Engineer: The target is Rieske 2Fe-2S domain-containing protein from Cyanophyceae, and the sequence used, possibly one domain of it, is: MALAEDGKQIEANALLATAKPGIPILVKGLPDRSVDYLIIQDGPQIAEYAISPICTHLGCTVEWDLEKNHFICPCHGSQYDSQGRVVRGPAKRSLPLITVVVKQNPIRLVDRKPAVDPR
The template to begin with is a 94-residue minibinder: VTPRFEFRGDLLRISFDPREEPEFPSERERRERRRIARRLQRADPLLRDAIAYPFFGPRGARALARALRRRGYRARAFPDSRGKFSLEIRARRR

Modelled complex:
Amino acid sequence: MALAEDGKQIEANALLATAKPGIPILVKGLPDRSVDYLIIQDGPQIAEYAISPICTHLGCTVEWDLEKNHFICPCHGSQYDSQGRVVRGPAKRSLPLITVVVKQNPIRLVDRKPAVDPR
Amino acid sequence: VTPRFEFRGDLLRISFDPREEPEFPSERERRERRRIARRLQRADPLLRDAIAYPFFGPRGARALARALRRRGYRARAFPDSRGKFSLEIRARRR
Repeated sequence: MALAEDGKQIEANALLATAKPGIPILVKGLPDRSVDYLIIQDGPQIAEYAISPICTHLGCTVEWDLEKNHFICPCHGSQYDSQGRVVRGPAKRSLPLITVVVKQNPIRLVDRKPAVDPR
Repeated sequence: VTPRFEFRGDLLRISFDPREEPEFPSERERRERRRIARRLQRADPLLRDAIAYPFFGPRGARALARALRRRGYRARAFPDSRGKFSLEIRARRR
């Protein structure tokens, strides 16, 4: 199940009551205790994917930059848009996606890429 | 600011002033840094890419040190006694 950084379960309805579309939210919930970025789409609705923060250049963790509306890697400055598509090197590939199951409360992360890449 | 690259035996030290904005290197600078990387560890494109581009401040240098350690390098990042910030990388042991 998906967890906030403080370890509390994420209930979809409660999250959507306060979420702002376009601002990624860092969550846990995979067995390896990694974090991923949950995406809130217009509607508002929780996207059925999350974005892995692992830079495709050297594996540093990217961070969301509010001013640029990009994920920015602190190691070499690679940038990715709000959907995780690479927009500035040295990285050459988009951030990996993680499946989010949203029909349940709490929502769940599954360590599997979506069957269809929605980007 | 342009980082300084120094070898001390099998150790590469990259130092910079943490108070100044990093600059993207020119193509000439990137070629030179790739040569430096090959001197430290031949035939490792990961190291070559890691040091050909700037890292952004002390936080970036620490993150890079951690990524390099995950890939088998001995690397550490620290503020030094001269008021600069350093990233040190040793060749991988065989």
Every structure and every binding change discussed here is a computational model's prediction; none has been observed experimentally. The first mutant carries Leu46 to Tyr and Leu64 to Met. How does it fare?

Analyst: It ranks far higher than the template, so both mutations are carried forward. Residue 46 sits on the binder's helix 2, where the old leucine packs on the target's Leu58. Tyr46 keeps that packing, and its side chain adds a hydrogen bond to the backbone of Leu58. On helix 3, Leu64 touches the target's Cys75, while Met64 reaches Leu58, Cys60 and Cys75. A likely reason is that tyrosine offers an aromatic ring and a polar hydroxyl together, but the two mutations are not separated.

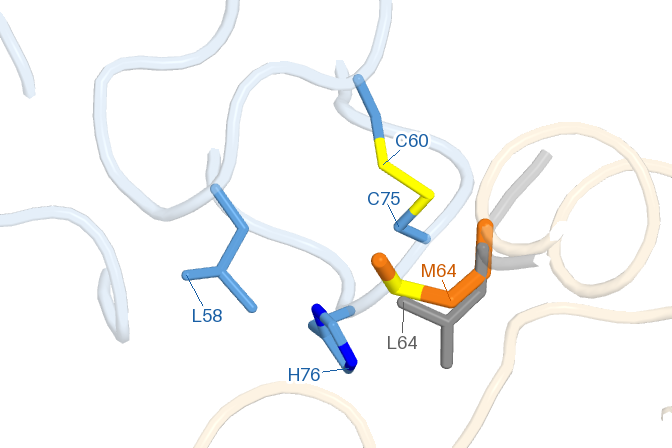
Binder mutation Leu64 to Met, with the old side chain in gray, the new one in orange and target residues Leu58, Cys60, Cys75 and His76 in blue. The close-ups each come from a single predicted structure, whose polar contacts are dashed; the text counts only contacts that most of the models share.

Engineer: Next, two mutations in the loop after helix 2: Tyr53 to Trp and Phe55 to Ala. What happens?

Analyst: Computed binding goes down by a large margin, and the template stays as it was. In the template, Tyr53 packs on the target's His57, His76 and Pro90, and Phe55 makes slight contact with Cys75 and His76. The model finds no reliable placement for the mutant, so its new contacts can't be read. Alanine is much smaller than phenylalanine and probably gives up what little contact residue 55 has. Whether Trp53 also hurts is left open.

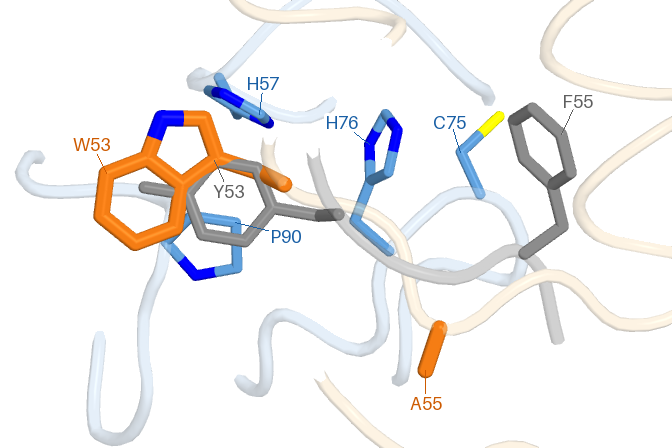
Binder mutations Tyr53 to Trp and Phe55 to Ala, laid onto the template's pose, with target residues His57, Cys75, His76 and Pro90.

Engineer: Now a triple mutant: Phe55 to Glu in the loop, with Arg59 to Glu and Ala67 to Phe on helix 3. Does it hold up?

Analyst: The calculation strongly disfavors it, and none of the three is kept. Arg59 forms a salt bridge with the target's Glu63 in the template. Glu59 would set a negative charge near another negative charge, which probably counts against the mutant. Phe55 and Ala67 make only light contacts, Ala67 with the target's Leu58, Gly59 and Cys60. With three changes at once and no dependable pose, the blame can't be divided.

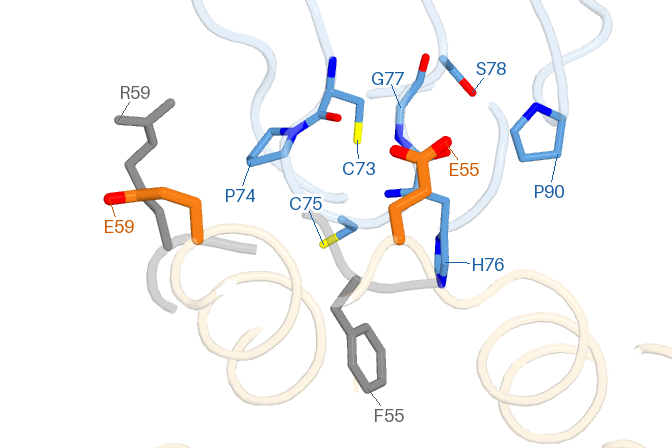
Binder mutations Phe55 to Glu, Arg59 to Glu and Ala67 to Phe, laid onto the template's pose, with target residues Cys73, Pro74, Cys75, His76, Gly77, Ser78 and Pro90.

Engineer: Helix 3 also has two small residues facing the target. What if Gly60 goes to Leu and Ala63 to Ile?

Analyst: This mutant ranks far lower than the template, which is unchanged. Gly60 lightly touches the target's Pro74 and Cys75, and Ala63 lightly touches Cys60, Pro74 and Cys75. Such small residues let the helix lie close to the target. Leucine and isoleucine are greasy enough for these neighbors but much bulkier, so crowding is the likely problem. The model settles on no pose that would confirm it.

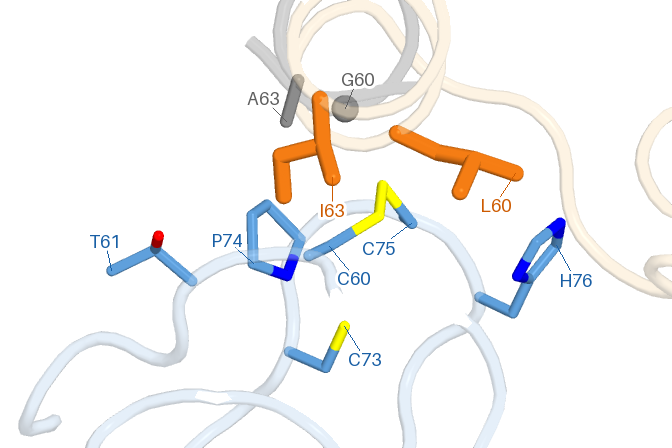
Binder mutations Gly60 to Leu and Ala63 to Ile, laid onto the template's pose, with target residues Cys60, Thr61, Cys73, Pro74, Cys75 and His76.

Engineer: Back to the loop, with two prolines: Tyr53 to Pro and Phe56 to Pro. Which way does that go?

Analyst: Neither way: computed binding stays about level, and the template is kept. Tyr53's packing on the target's His57, His76 and Pro90 disappears, as Pro53 makes no lasting contact. Phe56 packs on His76 and Gly77 in the template, whereas Pro56 packs on Cys75. Ala67, on helix 3, now packs on Cys60. The new contacts may roughly offset the lost ones, which would suggest that neither aromatic ring is essential here.

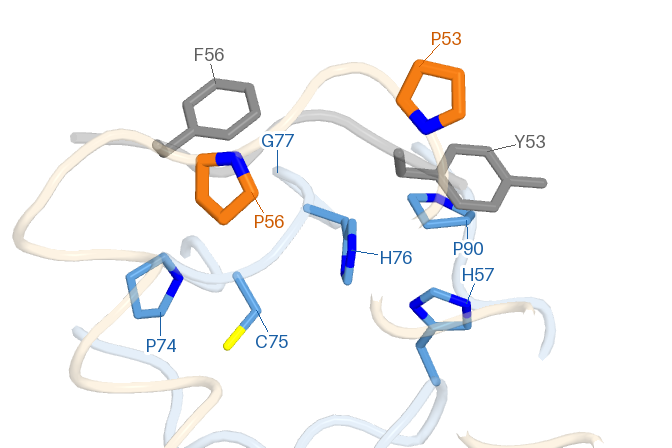
Binder mutations Tyr53 to Pro and Phe56 to Pro, with target residues His57, Pro74, Cys75, His76, Gly77 and Pro90.

Engineer: Suppose the aromatic character is increased instead, with Asp49 to Tyr on helix 2 and Phe56 to Tyr in the loop?

Analyst: Computed binding falls steeply, so Asp49 and Phe56 both stay. Asp49 packs on the target's Leu58, and Phe56 on His76 and Gly77. Phe56 to Tyr is a modest change that adds a hydroxyl, while Asp49 to Tyr swaps a small charged residue for a large ring. Crowding around residue 49 is therefore a reasonable suspicion, though the mutant has no pose firm enough to test it.

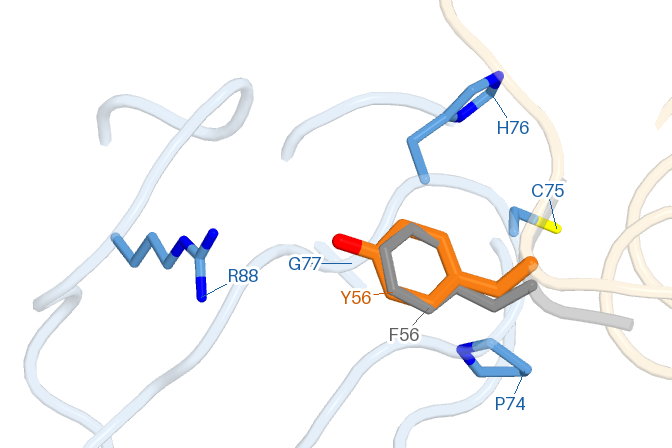
Binder mutation Phe56 to Tyr, with target residues Pro74, Cys75, His76, Gly77 and Arg88.

Engineer: What about returning Tyr46 to Leu while changing Tyr53 to Arg?

Analyst: The mutant is heavily disfavored by the calculation, and the template keeps both tyrosines. Tyr46 packs on the target's Leu58 and bonds to its backbone through the side chain. Leucine can still pack but has no polar group to make that hydrogen bond, which may explain part of the drop. Tyr53's contacts with His57, His76 and Pro90 are also at stake. This mutant alone can't say which change matters more.

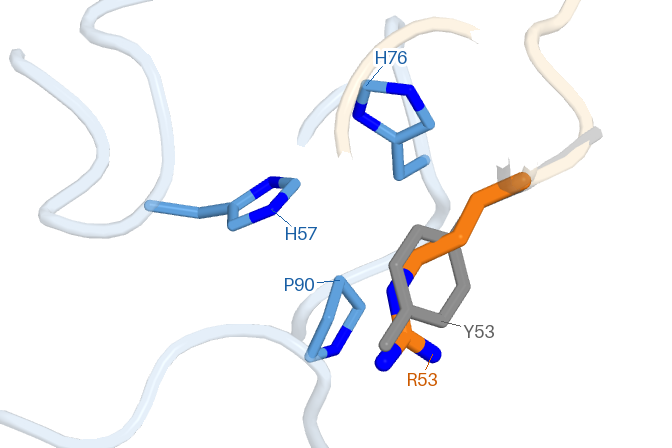
Binder mutation Tyr53 to Arg, with target residues His57, His76 and Pro90.

Engineer: Three on helix 3 next: Arg59 to Lys, Met64 to Gln and Arg70 to Asn. The first keeps its charge; is that enough?

Analyst: Not in this company: the mutant ranks far below the template, and all three are dropped. Arg59 has its salt bridge with the target's Glu63, Met64 packs on Leu58, Cys60 and Cys75, and Arg70's side chain hydrogen-bonds to the backbone of Gly59. Glutamine puts a polar group where methionine has greasy contacts, and that is a probable cost. No confident placement survives to show whether Lys59 still meets Glu63.

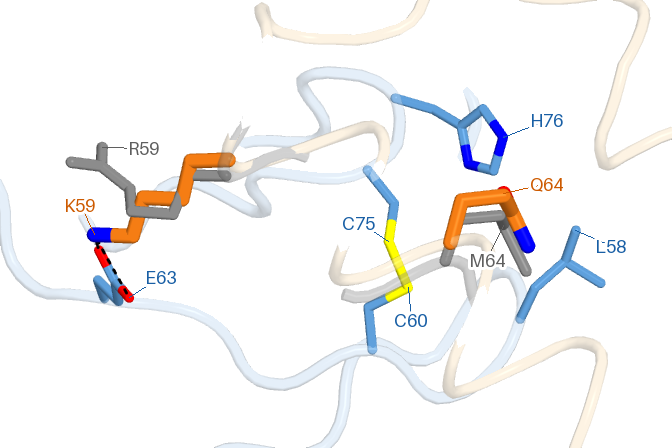
Binder mutations Arg59 to Lys and Met64 to Gln, with target residues Leu58, Cys60, Glu63, Cys75 and His76.

Engineer: Then Tyr46 to Ile together with Ala63 to Ile?

Analyst: Computed binding again goes down sharply, and nothing carries over. Isoleucine at 46 lacks the hydroxyl that tyrosine can use in bonding to the backbone of the target's Leu58. At 63, alanine's light touches on Cys60, Pro74 and Cys75 are replaced by a bulkier side chain. Lost polarity at one site and added bulk at the other are both plausible causes, and the model offers no settled pose to choose between them.

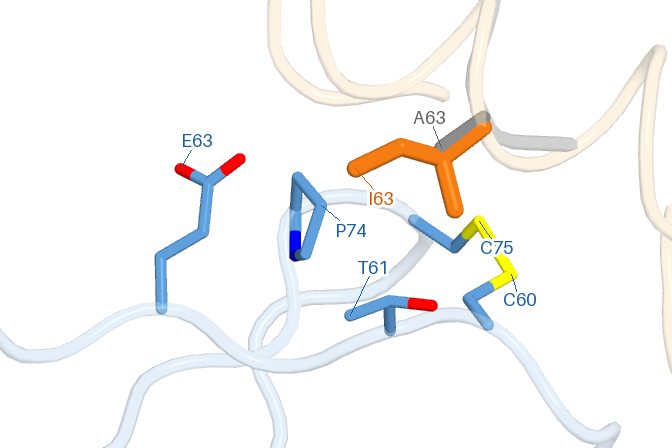
Binder mutation Ala63 to Ile, laid onto the template's pose, with target residues Cys60, Thr61, Glu63, Pro74 and Cys75.

Engineer: Try a charged residue at 46: Tyr46 to Lys, with Arg59 to Val.

Analyst: That ranks far lower as well, and the template stands. Lys46 has a polar end but no aromatic ring to pack on the target's Leu58. Val59 has no charge, so it can't form the salt bridge that Arg59 makes with Glu63. Losing that charge pair is a likely contributor, but the two mutations are tested only together, and their modelled contacts are too uncertain to use.

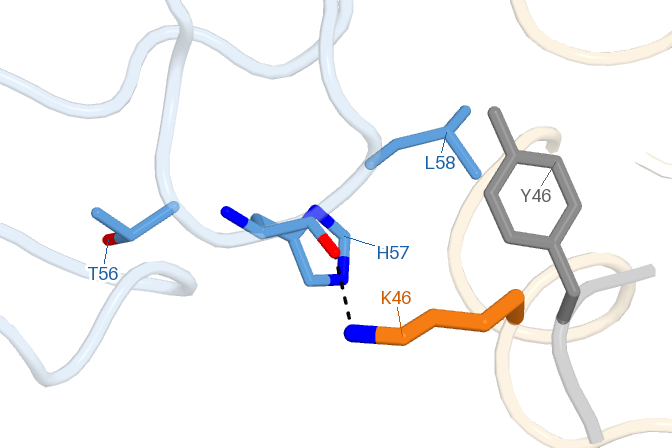
Binder mutation Tyr46 to Lys, with target residues Thr56, His57 and Leu58.

Engineer: And Tyr46 to Asn with Arg70 to Leu?

Analyst: The calculation disfavors it by a wide margin, so both template residues remain. These two side chains hydrogen-bond to neighboring stretches of target backbone, Tyr46 at Leu58 and Arg70 at Gly59. Asn46 is polar but small, with little to pack on Leu58. Leu70 can't hydrogen-bond through its side chain at all, which probably hurts. The mutant's own pose is too unsure to show what replaces these contacts.

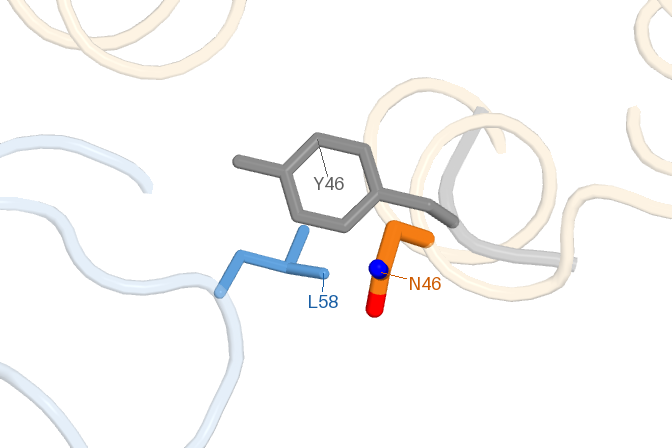
Binder mutation Tyr46 to Asn, with target residue Leu58.

Engineer: Now two arginines in the loop: Tyr53 to Arg and Phe56 to Arg. Arg53 has appeared before, beside Leu46. How does it do here?

Analyst: This mutant ranks higher, and both arginines join the template. Arg53 still packs on the target's His76 and Pro90, though Tyr53's contact with His57 is gone. Arg56 keeps Phe56's packing on His76 and Gly77 and adds Pro74, while its backbone hydrogen-bonds with the backbone of Cys75. Ala67 also packs on Cys60. Arginine's long side chain may suit this loop by covering the surface without needing burial. The result also shows that Arg53 is acceptable when Tyr46 is present.

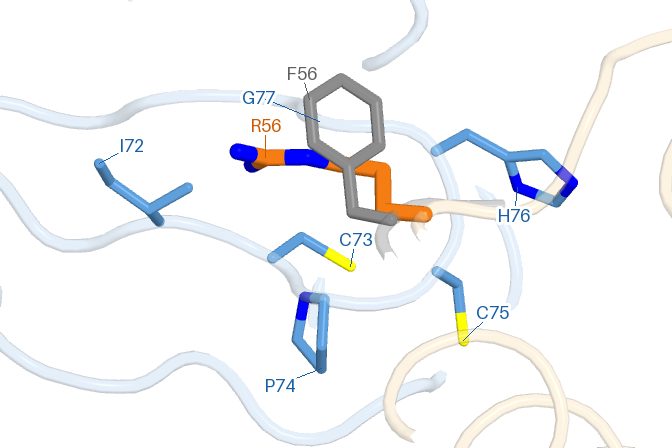
Binder mutation Phe56 to Arg, with target residues Ile72, Cys73, Pro74, Cys75, His76 and Gly77.

Engineer: Building on that, a triple: Thr2 to Arg near the start of the chain, Ile51 to Val on helix 2 and Phe55 to Leu in the loop?

Analyst: Computed binding goes up, and all three mutations are carried forward. Only residue 55 meets the target: Phe55 made slight contact with Cys75 and His76, and Leu55 packs on both. Leucine's smaller, flexible side chain may fit there better. Arg56 now also packs on Cys75 and Arg59 on Pro74, while Met64 loses Leu58. Residues 2 and 51 have no steady target contact before or after, so the contacts don't reveal what they contribute.

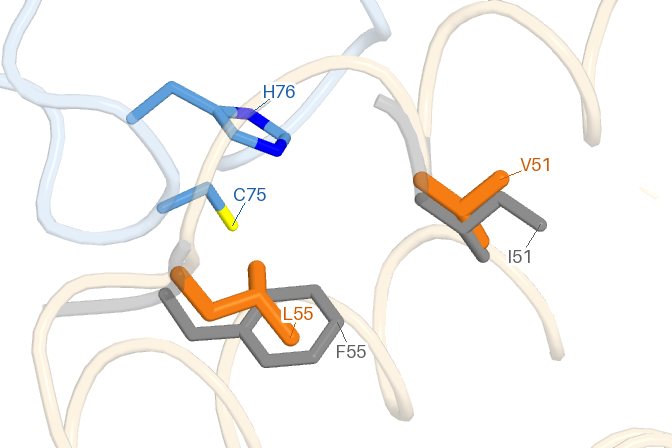
Binder mutations Phe55 to Leu and Ile51 to Val, with target residues Cys75 and His76.

Engineer: Another triple: Phe24 to Pro in a loop, Ala50 to Leu on helix 2 and Ser86 to Ala on strand 4?

Analyst: It is favored by the calculation, and the template takes on all three. Ala50 gives a hydrogen bond from its backbone to the target's His76. Leu50 keeps that bond, and its larger nonpolar side chain also packs on Leu58, a natural match of greasy surfaces and a likely source of gain. Residues 24 and 86 make no steady contact with the target in either version, so any part they play is hidden from this view.

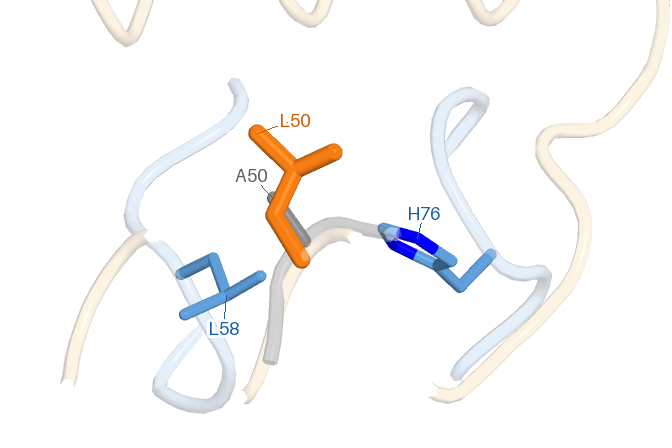
Binder mutation Ala50 to Leu, with target residues Leu58 and His76.

Engineer: What if two of those gains are reversed, Leu50 to Ala and Leu55 to Phe?

Analyst: The mutant ranks lower, by a plain rather than a large step, and the template keeps both leucines. Ala50 retains the backbone hydrogen bond to the target's His76 but loses the packing on Leu58. Phe55 packs on His76 and no longer on Cys75. Arg53 gains packing on His76 and Arg56 on Pro74, yet the total still falls. The lost nonpolar contacts probably outweigh those gains, and the drop supports the leucine pair without dividing credit between them.

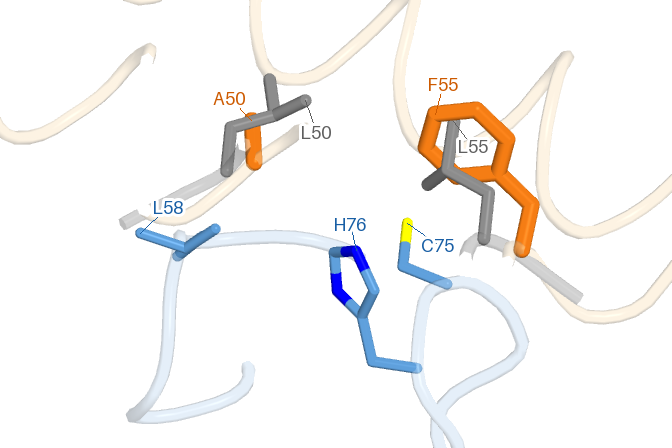
Binder mutations Leu50 to Ala and Leu55 to Phe, with target residues Leu58, Cys75 and His76.

Engineer: Next, Tyr46 to Glu, Arg56 to Phe and Arg59 to Glu, all in one mutant?

Analyst: Computed binding drops a long way, and none is kept. Tyr46 loses its place on the target's Leu58, and Arg56 gives up a side chain that packs on Cys75, His76 and Gly77. Arg59 packs on Pro74 and holds the salt bridge with Glu63; Glu59 would bring like charges together there, a probable penalty. Phe56 was part of earlier templates, so it is a less likely culprit, but no trustworthy pose settles the matter.

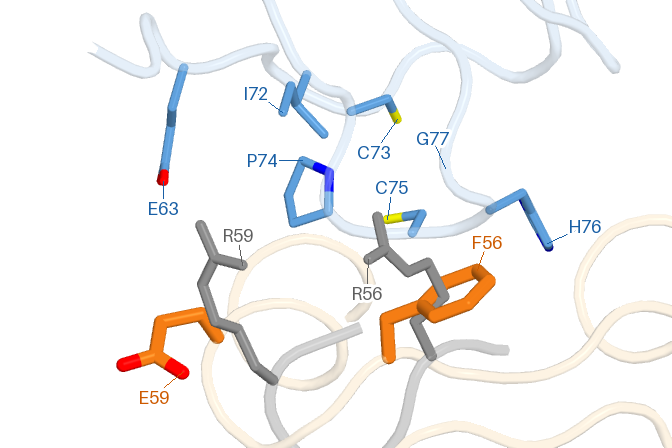
Binder mutations Arg56 to Phe and Arg59 to Glu, with target residues Glu63, Ile72, Cys73, Pro74, Cys75, His76 and Gly77.

Engineer: Then Arg56 to Gln with Gly60 to Leu?

Analyst: It ranks far lower, and the template is unchanged. Gln56 is polar like arginine but shorter and uncharged, so it may cover less of the target's Cys75, His76 and Gly77. Leu60 puts bulk where glycine only grazes Pro74 and Cys75. Crowding at 60 would fit the earlier failure of Leu60 beside Ile63, but here too it arrives with a partner, and the model can't place the result securely.

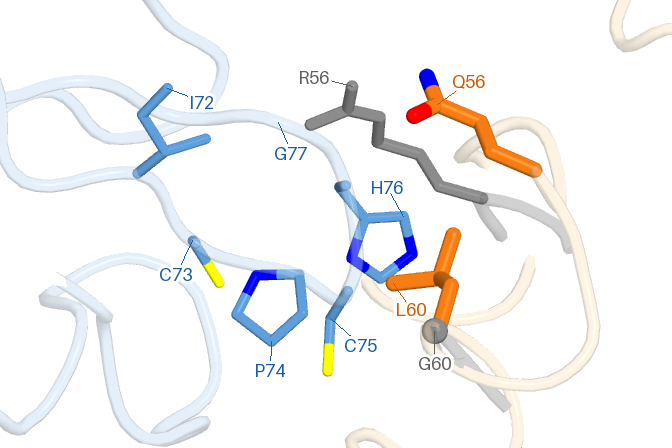
Binder mutations Arg56 to Gln and Gly60 to Leu, laid onto the template's pose, with target residues Ile72, Cys73, Pro74, Cys75, His76 and Gly77.

Engineer: And two large aromatics on helix 2, Asp49 to Trp and Leu50 to Tyr?

Analyst: The calculation disfavors this strongly, and Asp49 and Leu50 remain. Both pack on the target's Leu58, and residue 50 also gives its backbone hydrogen bond to His76. Two big rings side by side probably need more room than this part of the helix has. That reading fits the earlier Tyr49 mutant, though neither position is tested alone and the new pose is unreliable.

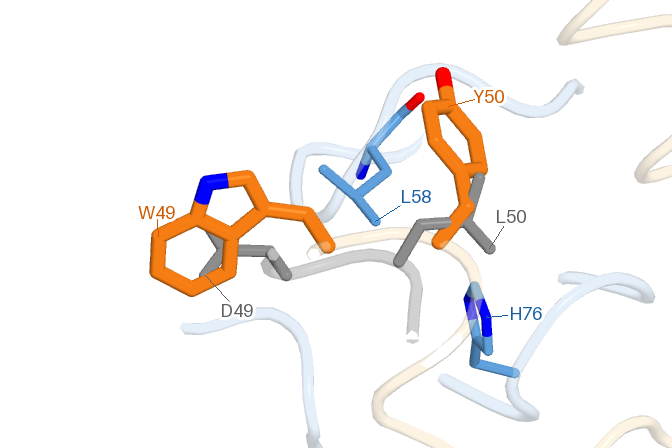
Binder mutations Leu50 to Tyr and Asp49 to Trp, with target residues Leu58 and His76.

Engineer: So which design stands at the end, and what does this target want from a binder?

Analyst: The best is the template that gained Pro24, Leu50 and Ala86, on top of Arg2, Tyr46, Val51, Arg53, Leu55, Arg56 and Met64. It ranks far above the starting design, and its interface is modelled with confidence. Its sequence is: VRPRFEFRGDLLRISFDPREEPEPPSERERRERRRIARRLQRADPYLRDLVARPLRGPRGARAMARALRRRGYRARAFPDSRGKFALEIRARRR

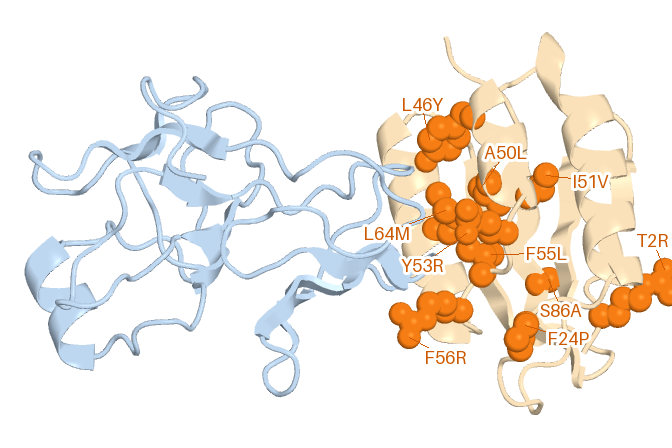
The whole final complex, with the target in pale blue, the binder in pale orange and the side chains that differ from the start as orange spheres.

Engineer: Which positions carry the interface, and what should be avoided?

Analyst: On helix 2, the predictions favor Tyr46, which both packs and hydrogen-bonds at the target's Leu58. Every mutant replacing it with Leu, Ile, Lys, Asn or Glu falls far, though always with a partner mutation. Beside it, they favor a compact Asp49 and a nonpolar Leu50, and mutants with large aromatics at these sites do badly.

In the loop, Leu55 is favored over Phe, while the mutants with Ala or Glu there fall far. Arginine does well at 53 and 56 together. The proline pair merely holds level, so this stretch seems more tolerant.

On helix 3, the predictions favor Arg59 facing the target's Glu63, and Arg70 for its hydrogen bonds to Gly59 and Thr61. Mutants that replace either one rank far lower. Met64 suits the greasy patch at Cys60 and Cys75, where a polar Gln looks risky. Gly60, Ala63 and Ala67 are best left small, since every mutant with a bulky residue at any of them fails by a wide margin. Most of these mutations were tested in combination, so each lesson is a strong hint about its position, not an isolated proof.